# Reshaping a nanobody against a marine ABM domain protein

The target was an ABM domain-containing protein from a marine metagenome, and the binder was a 117-residue nanobody.

Target sequence: MSVMVTVEFPLQPGKRDEFIGLLREALKDTRAYDGNESVDTLVEHGDTSVLLIEKWQTAEHHKAYHQWRIDTGLGELIGPFVSGAPIVRYFDSNIA

Starting nanobody: EVQLVESGGGLVQTGGSLRLSCTASGSFSDAYLMGWYRQVPGTQYELVAGILGESFISYEDSVKGRFTISRDNAKNTLYLQMNSLKPEDTGMYYCAGGGRGQRSRSWGQGTQVTVSS

Modelled complex:
């Protein structure tokens, strides 16, 4: 049973293209990380945020990955591009 | 786990130039994120320039156009060319980073840069 994870990055004005460039490099390692099943990158109309829609085997896999990003310094590289803390949410699939 | 050693710091006047070097004890070719950080006494580290993966380079806004980061994988060395130096650039400069598969990044001991007016 996979979980869906969303990560929303509120953007500073004018930073969209450079931030997408950062994500192209960073997401190579995300897709290779233990437990990752997929990542899609979405940009909100008006360039106000970037939303990652991720599928992971378990929430614990994503939490381990997230801690690895913190411990290796990616957050400091991202800081100049964002206007606030990224928002991480976890979802189970539902029949609707 | 790699060991990182910085060199090239010193005292320089406003408008001058310095080139910092950071030599790794292990291979740079597997480096995930390598960067130069600086700390003014009493403050947190701030990222000055970084190389993510193969080709993404980012600079702090205050150094854009003046500083250039580069990497020579054959020499396992990361460089920071610092031009048009200002007193505000004064601080301890650290190299940090590591390869894929490391749990956390490695840090050098730092090299002092002092820019006099």
């Amino acid at each position: 049973m996979s979980v869906m994870v969303t990560v929303e990055f509120p953007l500073q004005p004018g930073k969209r293209d450079e931030f997408i460039g950062l994500l192209r490099e960073a997401l190579k390692d995300t897709r290779a990380y233990d437990g990752n099943e997929s990542v899609d990158t979405l940009v909100e109309h008006g360039d106000t945020s970037v939303l990652l829609i991720e599928k992971w085997q378990t929430a614990e896999h994503h939490k381990a990955y997230h801690q690895w990003r913190i411990d290796t310094g990616l957050g400091e590289l991202i800081g100049p591009f964002v206007s606030g803390a990224p928002i991480v949410r976890y979802f189970d699939s539902n029949i609707a | 786990e790699v060991q990182l050693v910085e060199s090239g710091g010193g005292l320089v006047q406003t408008g001058g130039s310095l080139r910092l070097s950071c030599t790794a004890s292990g291979s740079f070719s597997d480096a995930y994120l390598m960067g130069w950080y600086r700390q003014v006494p009493g403050t947190q580290y701030e990222l000055v320039a970084g190389i993510l993966g193969e080709s993404f380079i980012s600079y702090e806004d205050s150094v854009k156009g003046r500083f250039t980061i580069s990497r020579d994988n054959a020499k396992n060395t990361l460089y920071l060319q610092m031009n048009s130096l200002k007193p505000e650039d004064t601080g301890m400069y650290y190299c940090a980073g590591g390869g894929r598969g490391q749990r956390s990044r490695s840090w050098g001991q730092g090299t002092q840069v002092t820019v006099s007016s």

The site was mostly helical. One target stretch ran from Lys15 to Asp29 and another from Trp68 to Phe81, with Gly73 in a loop. It mixed greasy side chains, such as Leu22, Leu74 and Leu77, with acids, such as Glu25, Asp29 and Glu76.

All structures and binding effects here were computed rather than measured, and could be mistaken. Numbering is sequential along each chain, not by an antibody scheme. Replacements were always in the nanobody, and each mutant was built on and compared with the best design so far, called the working design.

## Tyr32Ile + Gly99Trp

Per the model, Tyr32Ile + Gly99Trp probably boosted affinity. In CDR1, Tyr32 had lain against the target's Asp29, Trp68 and Thr72, whereas isoleucine kept only Trp68. Position 99 in CDR3 made no lasting contact before or after, so the contacts did not explain the gain. This mutant became the working design.

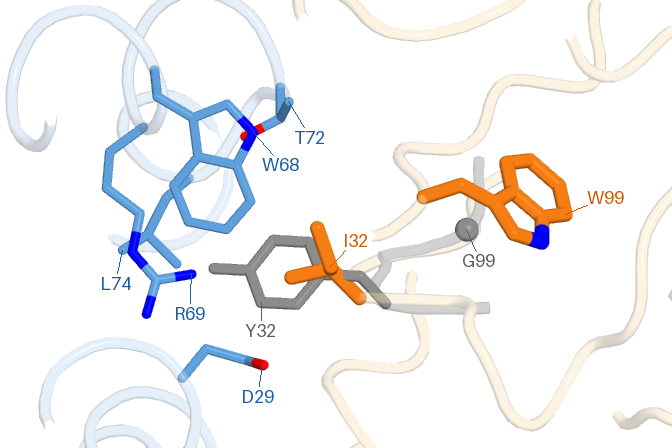
Tyr32Ile + Gly99Trp near target Asp29, Trp68 and Thr72, with old side chains gray, new ones orange and target residues blue. The close-ups each come from a single predicted structure, whose polar contacts are dashed; a bond that most other predictions lack is treated as absent in the text.

## Leu52Phe + Phe56Gly + Arg103Phe

Leu52Phe + Phe56Gly + Arg103Phe likely disfavored complex formation strongly. In CDR2, Phe52 reached the same target residues as leucine had. Phe56 had covered the target's Glu18, Gly21, Leu22, Glu25 and Phe81, but glycine only grazed Leu22, plausibly leaving that surface bare. Position 103 stayed peripheral.

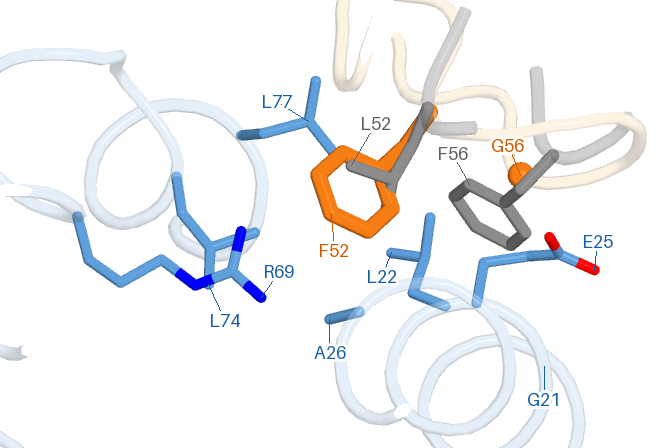
Leu52Phe + Phe56Gly near target Gly21, Leu22, Glu25 and Ala26.

## Leu33Phe + Phe56Gly + Gly98Tyr + Arg105Met

The Leu33Phe + Phe56Gly + Gly98Tyr + Arg105Met mutant was predicted to bind far less avidly than the working design. It could not be placed reliably, so its contacts were unknown. It lacked both the Phe56 ring and the Arg105 charge that had paired with the target's Glu76, and it added bulk near target Thr72 and Gly73.

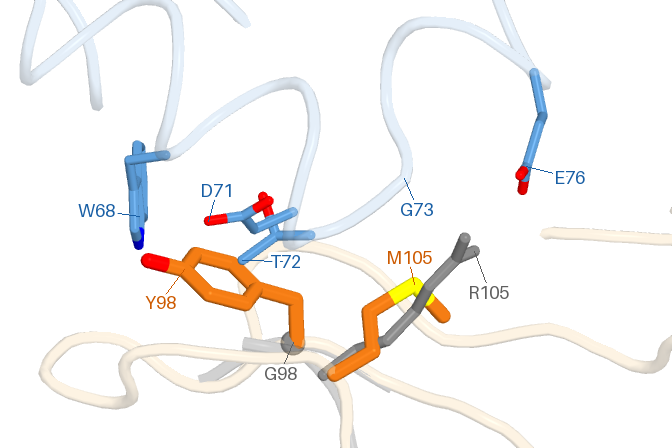
Arg105Met + Gly98Tyr, laid onto the earlier design's pose, near target Asp71, Thr72 and Glu76.

## Glu54Phe + Ser104Lys + Arg105His

Per the model, Glu54Phe + Ser104Lys + Arg105His probably lowered affinity sharply. Phe54 kept a backbone hydrogen bond to the target's Glu25, and Lys104 found no stable partner. His105 hydrogen-bonded to the target backbone from Asp71 to Gly73, but the salt bridge to Glu76 vanished. Glu76 also lost its hydrogen bond with the nanobody's Tyr37, which may have compounded the cost.

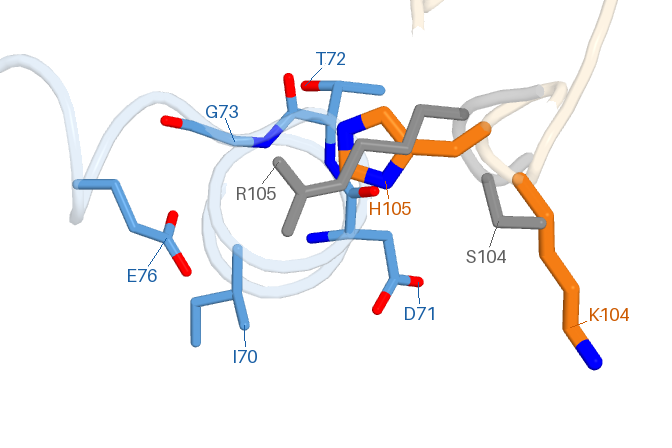
Arg105His + Ser104Lys near target Asp71, Thr72, Gly73 and Glu76.

## Leu33Ile + Ser58Val + Arg103Pro

Leu33Ile + Ser58Val + Arg103Pro likely favored complex formation. Leu33 had met only the target's Gly73, while isoleucine also reached Leu74 and Leu77. Ser58 had skimmed the surface, whereas valine settled against target Pro80 and Phe81. Pro103 remained marginal. Better burial of greasy surface may have outweighed the hydrogen bonds lost by the nanobody's Tyr37 and Glu54. This became the working design.

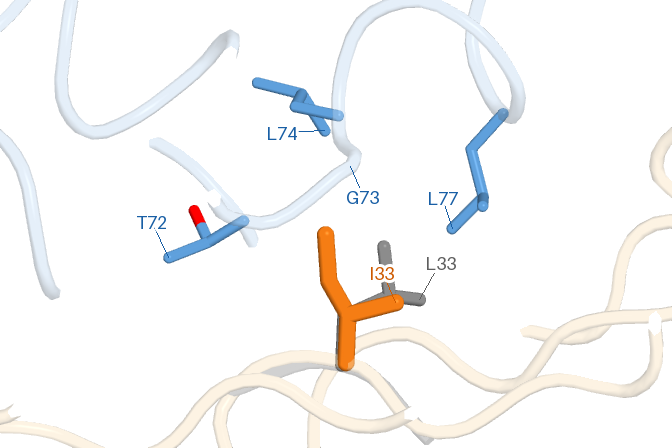
Leu33Ile beside target Gly73, Leu74 and Leu77.

## Ser29Phe + Tyr59Phe + Gln102Arg

The Ser29Phe + Tyr59Phe + Gln102Arg mutant was expected to bind about as well as the working design. Position 29 stayed off the interface, and Phe59 just brushed the target's Pro80. Arg102 kept glutamine's hydrogen bond to target Trp68, made through the backbone and so available to either residue.

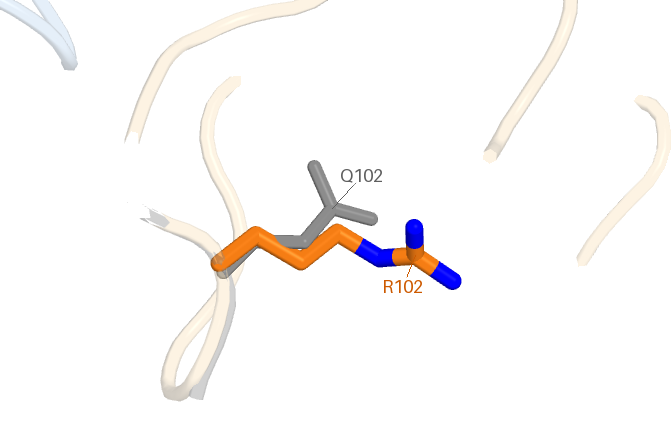
Gln102Arg, with no target residue close enough to draw.

## Tyr59Phe + Gln102Arg

Per the model, Tyr59Phe + Gln102Arg probably did not alter affinity. Both residues behaved as before, suggesting that Ser29Phe had masked no benefit.

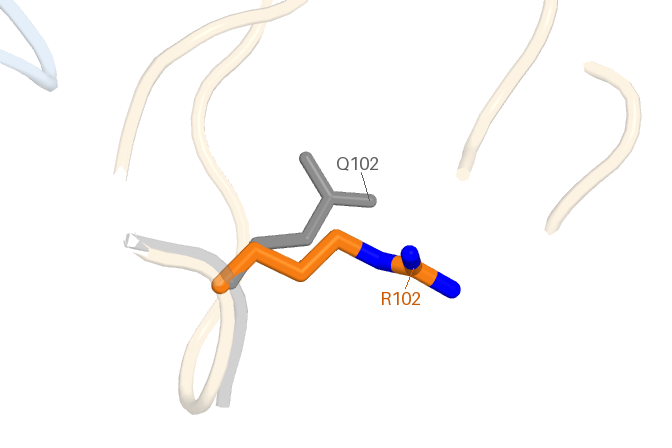
Gln102Arg, without any target residue in drawing range.

## Trp99Phe + Arg100Lys + Ser104Tyr

Trp99Phe + Arg100Lys + Ser104Tyr likely disfavored complex formation. Arg100 had formed a salt bridge with the target's Asp29, which lysine hardly reached despite its matching charge. Arginine's longer, broader tip may have suited that gap. Phe99 lost a faint touch on target Trp68, while Tyr104 gained packing against Asp71.

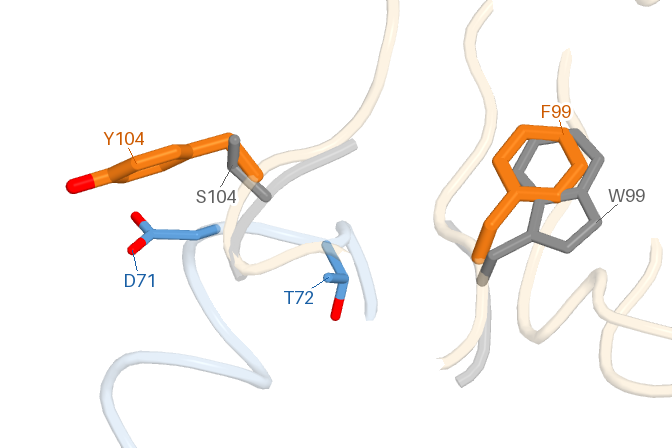
Ser104Tyr + Trp99Phe near target Asp71 and Thr72.

## Ser29Phe + Gln102Arg

The Ser29Phe + Gln102Arg mutant was predicted to bind much like the working design. Again, Phe29 found no partner and Arg102 preserved the backbone bond to the target's Trp68.

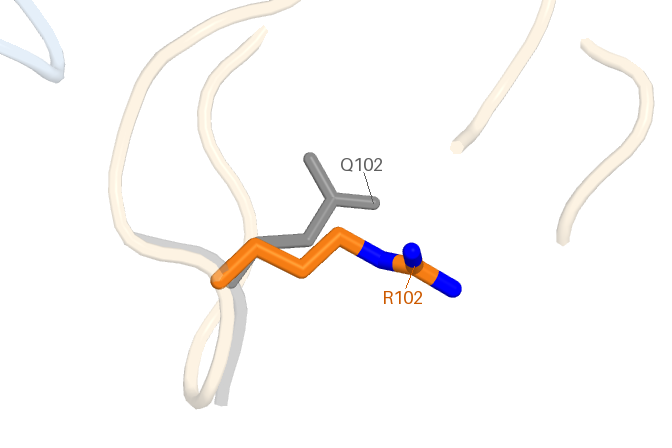
Gln102Arg, with no target residue near enough to show.

## Ile51Arg + Leu52His + Arg100Phe + Ser104Ala

Per the model, Ile51Arg + Leu52His + Arg100Phe + Ser104Ala probably lowered affinity greatly. His52 put a polar ring against the target's Leu22 and Ala26, and exchanged Leu74 for Leu77. Phe100 spread over target Asp29, Ala32, Tyr33 and Trp68 but could form no salt bridge. Positions 51 and 104 stayed marginal. Poorer chemical matching may have outweighed the extra packing.

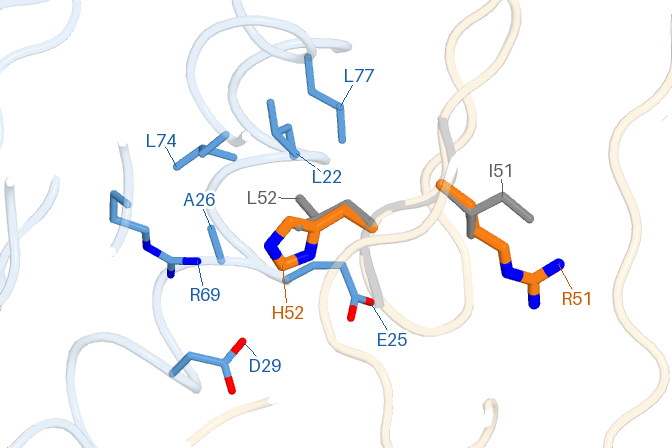
Leu52His + Ile51Arg near target Leu22, Glu25, Ala26 and Leu77.

## Ile32Trp + Leu52Phe + Tyr59Asn + Pro103Ser

Ile32Trp + Leu52Phe + Tyr59Asn + Pro103Ser likely disfavored complex formation heavily. Trp32 extended to the target's Arg69 and Leu77 and hydrogen-bonded to Thr72. However, Phe52 lost target Leu22, Glu25, Ala26 and Leu74, resting only on Leu77, so the enlarged side chains may have crowded each other. Contacts at positions 59 and 103 were unchanged.

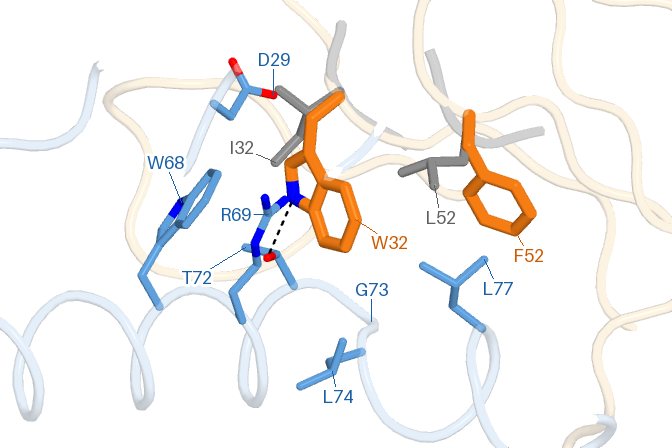
Ile32Trp + Leu52Phe near target Trp68, Arg69, Thr72 and Leu77.

## Ile33Leu + Leu52Phe

The Ile33Leu + Leu52Phe mutant was expected to bind far less avidly than the working design. Leu33 lost the target's Leu74, while Phe52 kept leucine's partners and added Leu77. These small shifts hardly explained so large a drop. Every mutant with a ring at 52 had fared badly, hinting at a poor fit, though none changed that position alone.

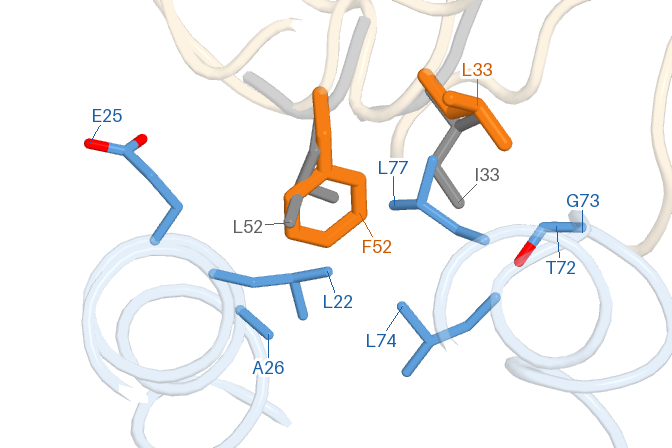
Leu52Phe + Ile33Leu near target Leu22, Ala26, Leu74 and Leu77.

## Phe56Tyr + Arg105Tyr

Per the model, Phe56Tyr + Arg105Tyr probably left affinity unchanged. Tyr56 gave up the target's Glu18 and Phe81, but still covered Gly21 and Leu22, met Glu25 and hydrogen-bonded to the Leu22 backbone. Tyr105 kept the backbone bond to target Asp71 and packed against Glu76 instead of pairing charges. The nanobody's Arg100 also lost its salt bridge, while its Asp61 gained one with target Lys15. Gains and losses apparently balanced, and the mutant was not kept.

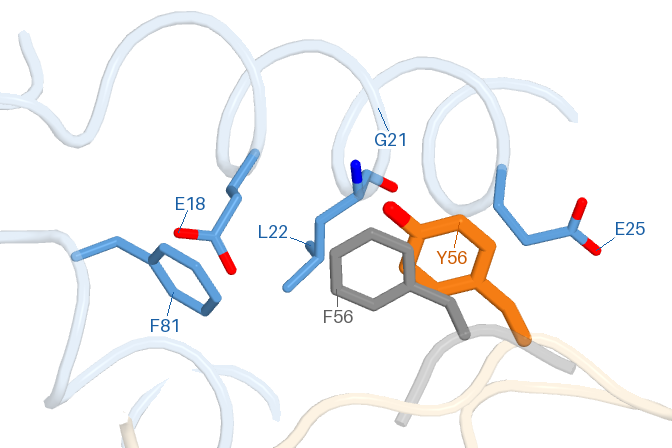
Phe56Tyr near target Glu18, Gly21, Leu22 and Glu25.

## Met34Leu + Tyr59Phe + Gln102Arg + Ser104Ile

Met34Leu + Tyr59Phe + Gln102Arg + Ser104Ile likely favored complex formation. Ile104 packed against the target's Asp71, which serine had only grazed, and the Asp61 bridge to target Lys15 reappeared. Position 34 made no lasting contact. Because Tyr59Phe + Gln102Arg had been neutral, the gain probably involved Ile104, Leu34 or both. All four replacements entered the working design.

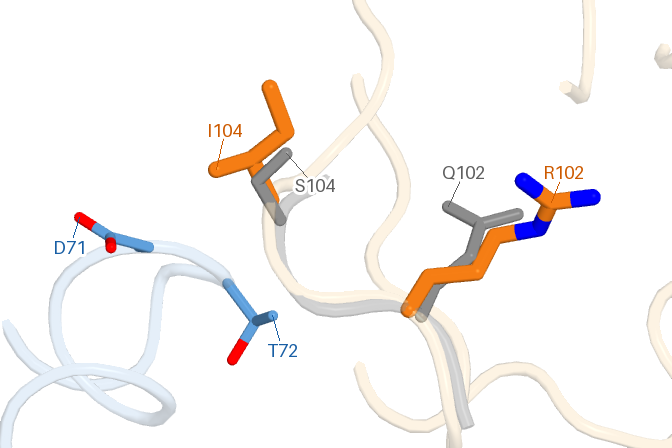
Gln102Arg + Ser104Ile near target Asp71 and Thr72.

## Arg100Gly + Ile104Leu

The Arg100Gly + Ile104Leu mutant was predicted to bind less avidly than the working design. Leu104 kept the target's Asp71 and added Thr72. Gly100 gave up both packing and charge pairing with target Asp29, a plausible cause, and the nanobody's Arg102 lost its bond to Trp68.

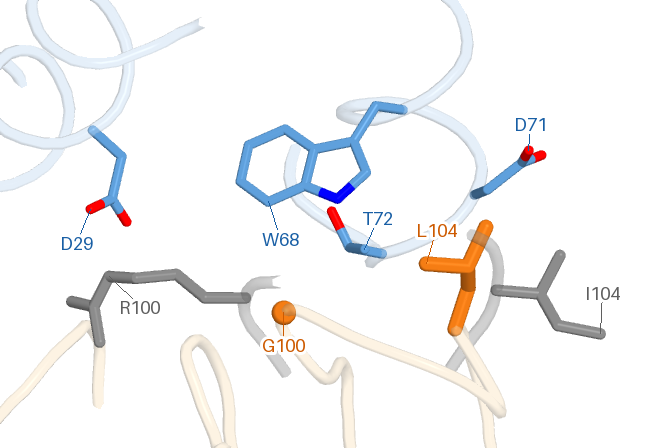
Ile104Leu + Arg100Gly near target Asp29, Trp68, Asp71 and Thr72.

## Gly98Ile + Arg100Tyr + Ile104Thr

Per the model, Gly98Ile + Arg100Tyr + Ile104Thr probably lowered affinity steeply. Tyr100 offered the target's Asp29 a hydrogen bond in place of a salt bridge, and Thr104 lost Asp71. Ile98 pressed against target Thr72 while the nanobody's Ile32 and Ile33 lost Thr72 and Gly73 respectively, suggesting that the added bulk displaced CDR1.

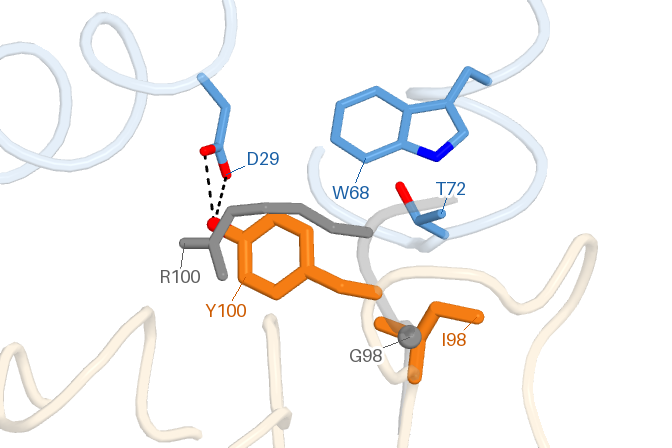
Arg100Tyr + Gly98Ile near target Asp29, Trp68 and Thr72.

## Ile33Val + Ile104Val

Ile33Val + Ile104Val likely left complex formation unaffected. Val104 still met the target's Asp71. Val33 lost target Leu74, but the nanobody's Leu52 picked it up, perhaps compensating. The working design stood.

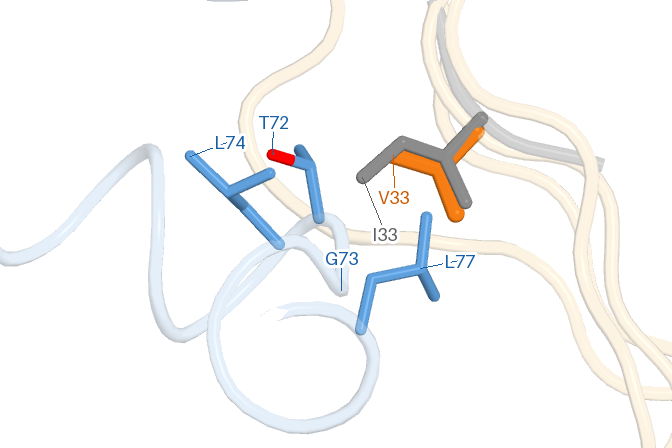
Ile33Val beside target Gly73, Leu74 and Leu77.

## The final design

The best design carried Tyr32Ile + Leu33Ile + Met34Leu + Ser58Val + Tyr59Phe + Gly99Trp + Gln102Arg + Arg103Pro + Ser104Ile. It was predicted to bind far better than the starting nanobody, with a confidently modelled interface.

Final sequence: EVQLVESGGGLVQTGGSLRLSCTASGSFSDAIILGWYRQVPGTQYELVAGILGESFIVFEDSVKGRFTISRDNAKNTLYLQMNSLKPEDTGMYYCAGGWRGRPIRSWGQGTQVTVSS

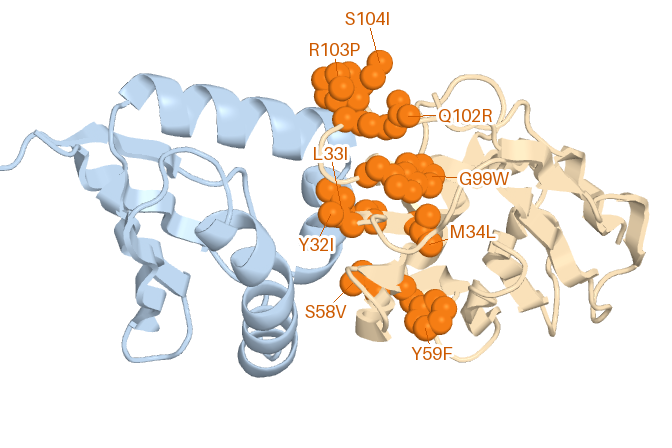
The final complex, with the target pale blue, the nanobody pale orange and side chains that differ from the start as orange spheres.

## What the target wanted

Because replacements came in groups, preferences at single positions remained inferences. The predictions favored compact, greasy nanobody side chains at the center: Ile32 against target Trp68 and Thr72, isoleucine or valine at 33 against Gly73 and Leu77, Leu52 against Leu22 and Ala26, and Val58 against Pro80 and Phe81. Position 56 suited an aromatic ring over target Gly21 and Leu22.

In CDR3, they favored Arg100 facing target Asp29, isoleucine or valine at 104 against Asp71, and Arg105 facing Glu76, with tyrosine tolerated there alongside Tyr56. The nanobody's framework contributed Tyr37 and Leu47 against target Glu76, and Asp61 and Lys64 paired with Lys15 and Glu18.

The predictions argued against rings at 52, glycine at 56, bulk at 98 and replacing Arg100, even where the new side chain touched more of the target.